Student: The target is a Lactobacillaceae protein, the transcription regulator PadR N-terminal domain-containing protein.

Target sequence: MKQAPLLKGALEGCVLAIISEQDFYGYQLIQQLHQSDLKSINGGTLYPLLAKLEKNGALTSYIAPSPDGPDRKYFHLTPTGFEQLTDFKKHWFDFSKQTTEILRRFTK

Starting nanobody, numbered sequentially along the chain: QLQLVESGGGLVQAGGSMRLSCAASGSSDTLFSGWHRQAPGKQRELVAAILRTGTSYDDSVKGRFTISRDNTKNTVYLQMNSLKVEDTAVYYCARIDSSYPSKIYWGQGTQVTVSS

All structures and binding outcomes here are computed predictions, with no assay behind them.

The first candidate is F32V, in the binder's CDR1, where Phe32 rests against the target's Ala64 and Pro65. Is the interaction likely to be reinforced?

Tutor: No, likely undermined, so the starting design remains the parent. The variant has no reliable predicted position on the target, but valine is probably too short to cover the surface that the ring reaches.

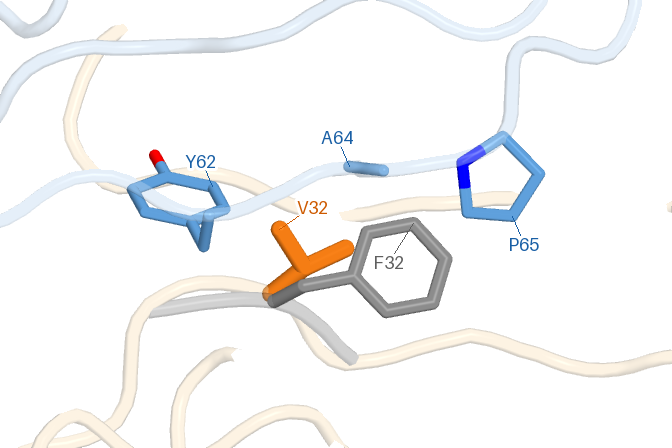
F32V laid onto the parent's pose near target Tyr62, Ala64 and Pro65, with the old side chain gray, the new one orange and target residues blue. Throughout, dashed lines are the polar contacts of just the one model drawn; the description keeps to bonds found in a majority of the models.

Student: Ala49 in CDR2 only grazes the target's Pro67. Should I expect A49D to leave binding intact, or change it?

Tutor: Expect a change for the worse. The new contacts are uncertain, though a charged carboxylate may be costly beside a proline, which has no hydrogen bond to donate.

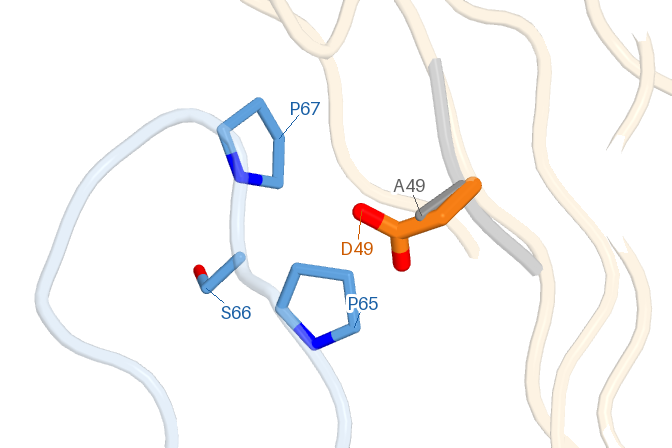
A49D laid onto the parent's pose, beside target Pro65, Ser66 and Pro67.

Student: Leu31 in CDR1 lies against the target's Tyr62 and His76. With L31I, would the binder hold on more firmly?

Tutor: No, less firmly in the prediction, and with no dependable placement. Isoleucine is the same size as leucine but branches nearer the backbone, so shape may matter against these rings.

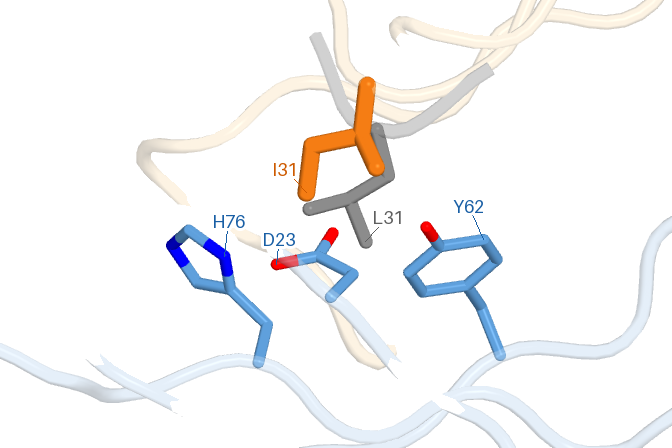
L31I with target Asp23, Tyr62 and His76.

Student: D29A replaces a CDR1 aspartate that brushes the target's His76. Is this variant expected to keep, gain or lose binding?

Tutor: It is likely to lose binding. Its arrangement is unresolved, and so faint an original contact doesn't explain the loss.

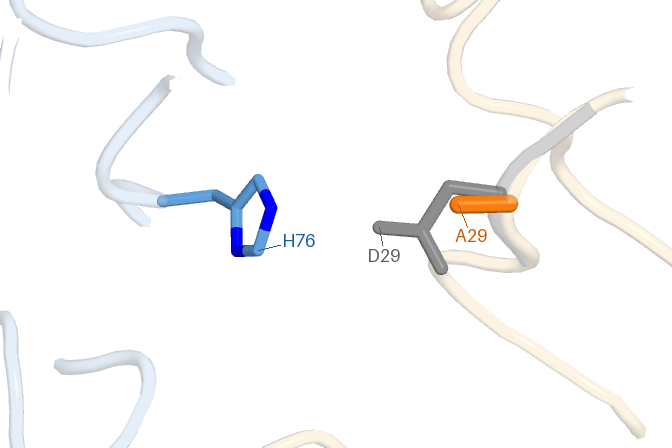
D29A overlaid on the parent's pose, near target His76.

Student: Ser56 in CDR2 sits against the target's Pro67. Following S56M, how does the binder compare with the parent?

Tutor: It is predicted to bind worse. The methionine can't be placed with confidence; perhaps there is too little room beside this target loop for a long side chain.

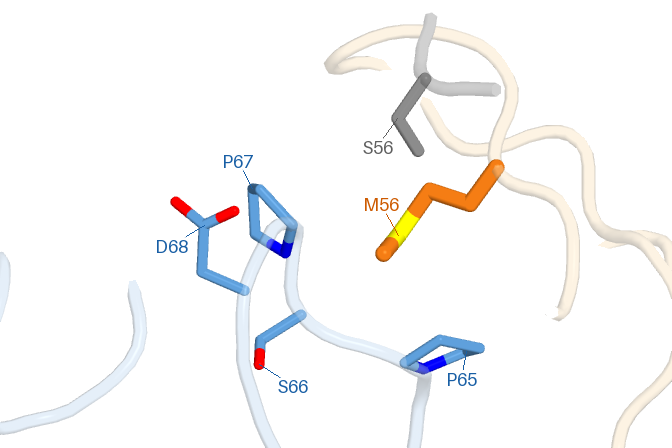
S56M with the target stretch from Pro65 to Asp68.

Student: S56Y puts a ring in place of that serine, next to the target's Pro67. Is that likely to reinforce the interaction?

Tutor: No, it likely undermines it, and no clear binding geometry emerges. Aromatic rings often stack well on proline, but both larger replacements fare worse here, which suggests a tight space.

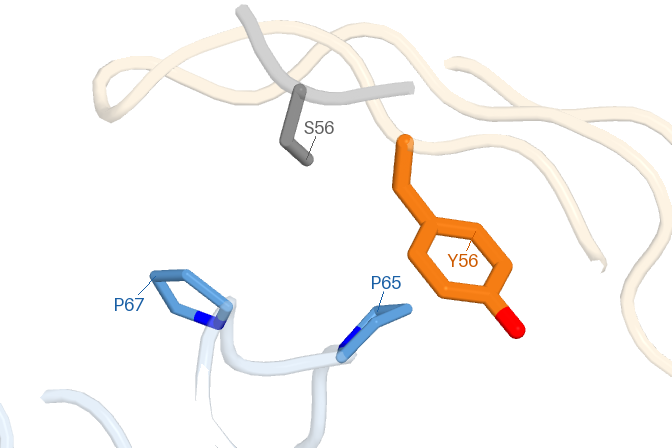
S56Y with target Pro65 and Pro67.

Student: Leu51 in CDR2 nestles against the target's Tyr62 and Tyr74. Should I expect L51D to change binding?

Tutor: Yes, the prediction is for the worse. No new contacts can be trusted, but aspartate would presumably give up water beside those rings while supplying little of leucine's nonpolar surface.

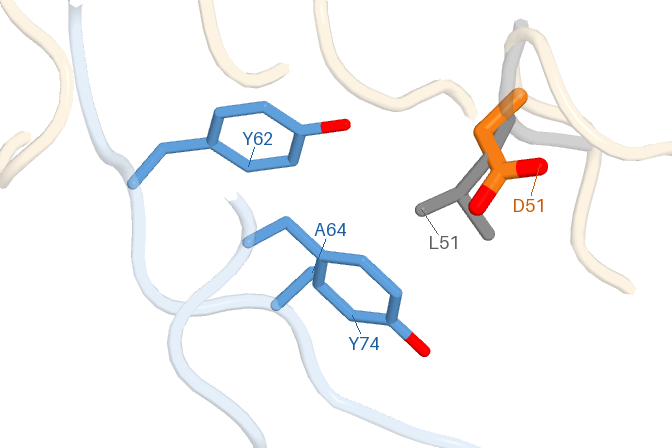
L51D laid onto the parent's pose, with target Tyr62, Ala64 and Tyr74.

Student: Back to the binder's Leu31, against target Tyr62 and His76. Would L31K give a firmer hold?

Tutor: No, the computed hold is weaker, and the complex is poorly defined. A flexible, charged lysine probably stands in badly for a compact hydrophobic side chain.

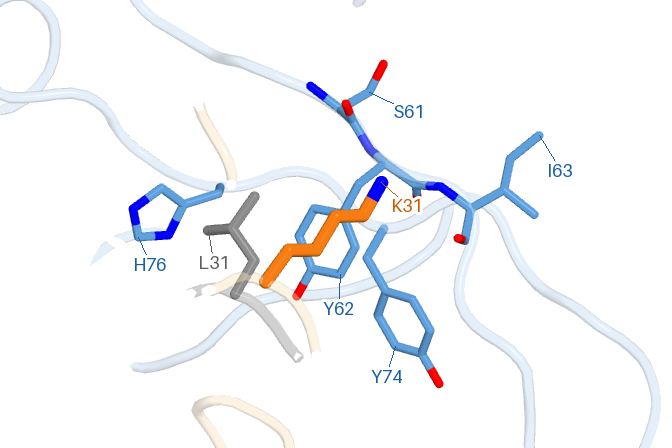
L31K overlaid on the parent's pose, with target residues including Tyr62, Tyr74 and His76.

Student: L31I/L51I changes both binder leucines that meet target Tyr62, the first also touching His76 and the second Tyr74. Is it expected to keep, gain or lose binding?

Tutor: Likely to lose it, with neither isoleucine reliably located. L31I is unfavorable alone and could account for that, so the pair says little about position 51.

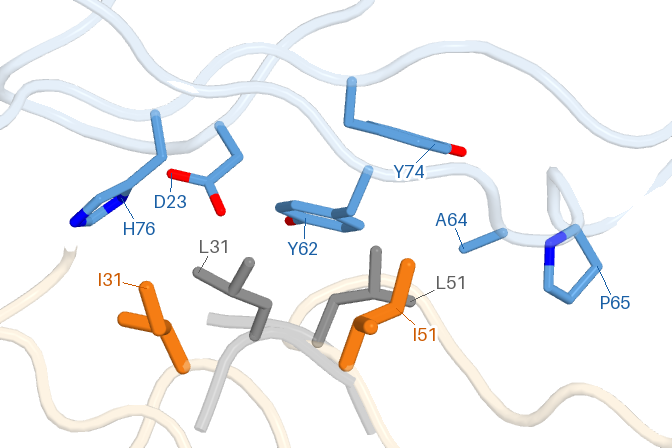
L31I/L51I with target residues including Tyr62, Tyr74 and His76.

Student: Then take L51I alone, at the leucine touching target Tyr62 and Tyr74. How does it compare with the parent?

Tutor: It is predicted to bind better and becomes the parent. Ile51 keeps the contact with Tyr74 but not Tyr62, and the binder's Thr53 stops resting against target Gln22. Those losses don't explain the gain, though the branched side chain may suit the local backbone. Within the previous pair, L31I apparently masks this benefit.

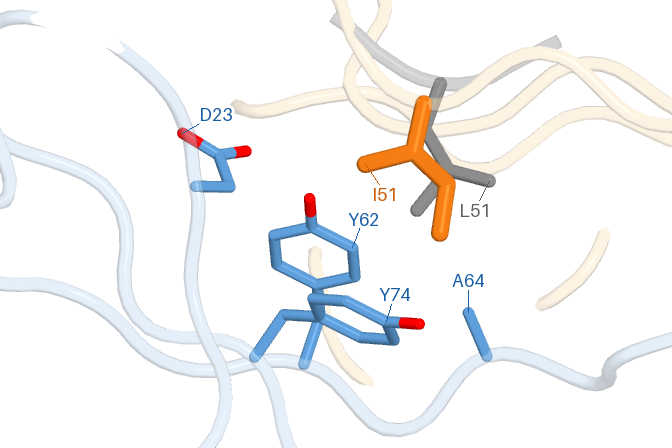
L51I with target Asp23, Tyr62, Ala64 and Tyr74.

Student: Next is Y57R/P101T. Tyr57 in CDR2 skims the target's Pro67 and Asp68, while Pro101 in CDR3 lightly meets its Thr60, Ser61 and Tyr62. Is the interaction likely to be reinforced?

Tutor: No, likely undermined severely, leaving no credible pose. Removing proline might loosen CDR3, or the tyrosine might support CDR2, but the effects can't be separated.

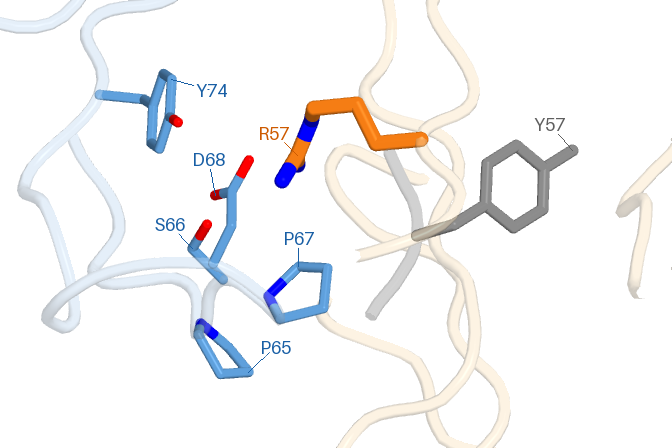
Y57R, from Y57R/P101T, laid onto the parent's pose near target Pro67 and Asp68.

Student: Ser98 in CDR3 has no consistent contact with the target. Should I expect S98L to leave binding intact?

Tutor: Expect it to change for the better, so S98L joins L51I in the parent. Leu98 reaches the target's His76, and the gain plausibly comes from adding nonpolar contact where serine offers none.

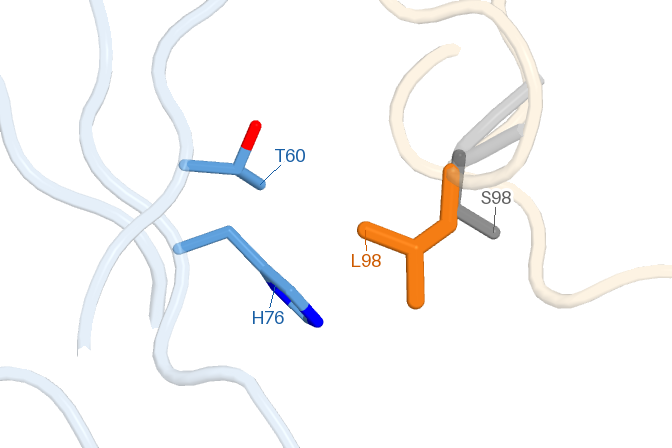
S98L with target Thr60 and His76.

Student: P101F alone replaces the binder proline at the edge of target Thr60, Ser61 and Tyr62. Would it hold on more firmly?

Tutor: No, far less firmly by prediction, with no settled placement. Proline's backbone restraint may shape CDR3, or the phenyl ring may crowd the target strand.

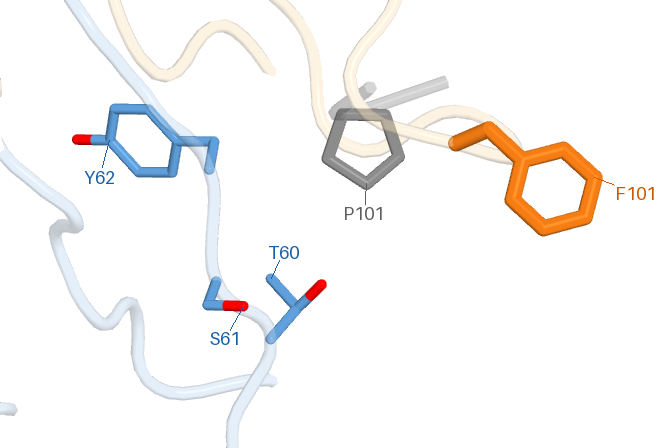
P101F overlaid on the parent's pose, with target Thr60, Ser61 and Tyr62.

Student: L98Y/P101R changes that same proline along with the binder leucine touching target His76. Is it expected to keep, gain or lose binding?

Tutor: Likely to lose a great deal, and the new contacts are unknown. Neither substitution is isolated, but every candidate so far that lacks Pro101 falls sharply, consistent with a structural role for it.

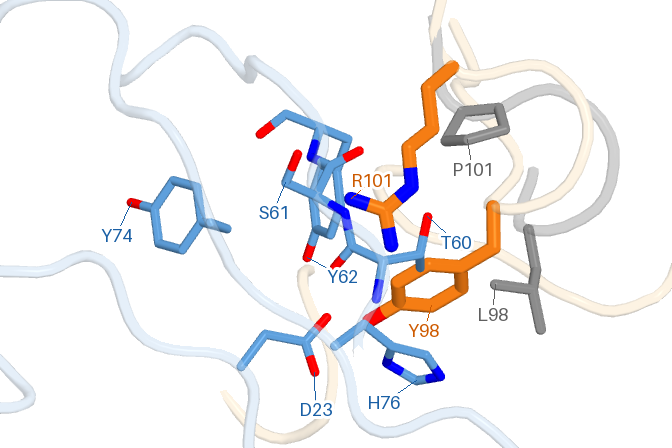
L98Y/P101R laid onto the parent's pose, with target residues including Thr60, Tyr62 and His76.

Student: In this parent, Leu31 lies against target Tyr62 and His76, and its backbone hydrogen-bonds to Tyr62. Following L31F, how does binding compare?

Tutor: It is predicted to be far worse, without a trustworthy pose. Phenylalanine is hydrophobic too, but its bulk might push the loop away and disturb that hydrogen bond.

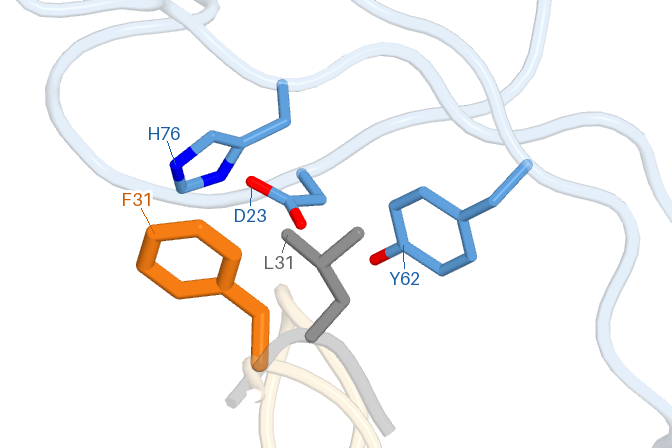
L31F overlaid on the parent's pose, with target Asp23, Tyr62 and His76.

Student: L31I returns, now alongside Ile51 and Leu98, replacing the same leucine at target Tyr62 and His76. Is the interaction likely to be reinforced here?

Tutor: No, likely undermined, and greatly. Again the fit is unresolved. With isoleucine, lysine and phenylalanine all unfavorable, the site seems to need leucine's particular shape.

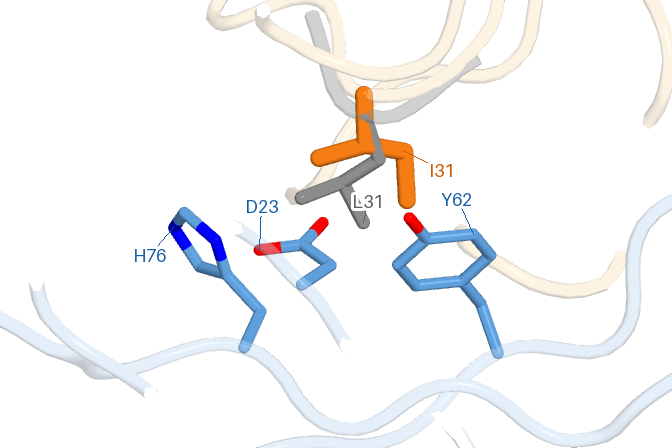
L31I in the current parent, with target Asp23, Tyr62 and His76.

Student: R52K/T53G alters CDR2. Arg52 contacts target Gln22, Asp23 and His76, forms a salt bridge with Asp23 and hydrogen-bonds to the backbone of target Ser20. The binder's Thr53 hydrogen-bonds to Gln22. Should I expect binding to change?

Tutor: Yes, for the better in the prediction, and both substitutions are kept. Lys52 retains the Ser20 bond and the Gln22 contact, loses His76, and trades the salt bridge for a backbone-to-backbone hydrogen bond with Asp23. Gly53 only brushes target Glu21 and Gln22. Elsewhere, Ile51 regains target Tyr62, and Leu98 leaves target His76. Glycine's flexibility may let the backbones meet, but neither substitution can be credited alone.

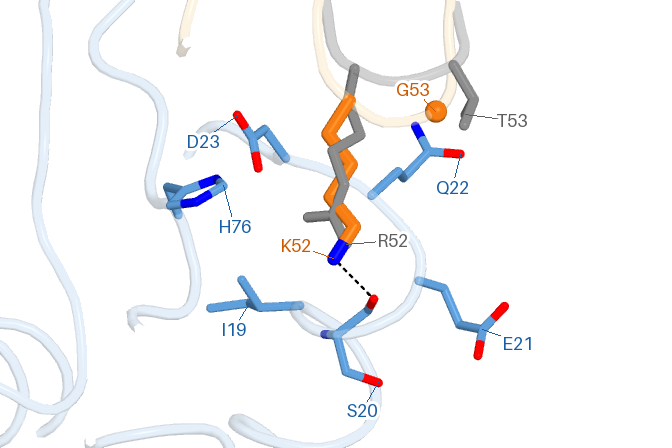
R52K/T53G with the target stretch from Ile19 to Asp23, and His76.

Student: Which design comes out best overall?

Tutor: The one carrying L51I/R52K/T53G/S98L. It is predicted to bind far better than the start, and its interface is modelled with confidence.

Final sequence: QLQLVESGGGLVQAGGSMRLSCAASGSSDTLFSGWHRQAPGKQRELVAAIIKGGTSYDDSVKGRFTISRDNTKNTVYLQMNSLKVEDTAVYYCARIDLSYPSKIYWGQGTQVTVSS

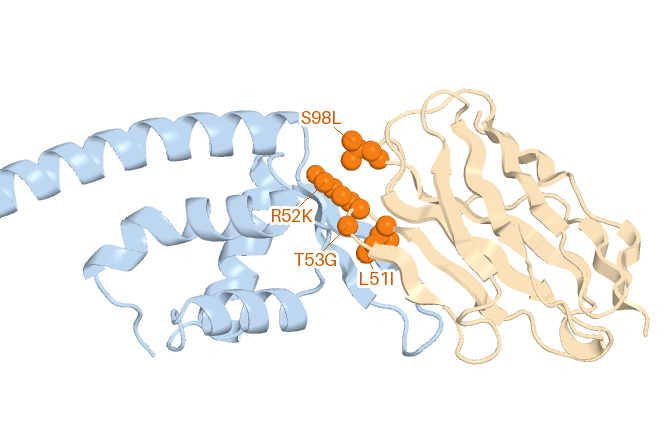
The whole final complex, with the target pale blue, the binder pale orange and side chains that differ from the start as orange spheres.

Student: So what does this target want from a binder?

Tutor: The predictions favor closely fitted aliphatic side chains around the target's Tyr62. The binder's Leu31 covers that ring, Thr60 and His76, and bonds to Tyr62 through its backbone. Ile51 meets target Tyr62 and Tyr74, Ile96 meets target Tyr62 and Ala64, and Leu98 ends up against target Thr60.

Along the target's Ala64 to Pro67, they favor aromatic Phe32 and small residues at binder positions 49 and 56. Framework Leu46 lies there too, though, like Ile96, it is never varied. Against the target's Ser20 to Asp23, they favor Lys52 and Gly53 together, with position 52 hydrogen-bonding to the target backbone.

They argue against charge at binder positions 31, 49 and 51, bulk at 56, shrinking Phe32 and even conservative replacement of Leu31. They also favor keeping Pro101, Asp29 and, less certainly, Tyr57, so a binder residue with only faint contact is not necessarily free to change.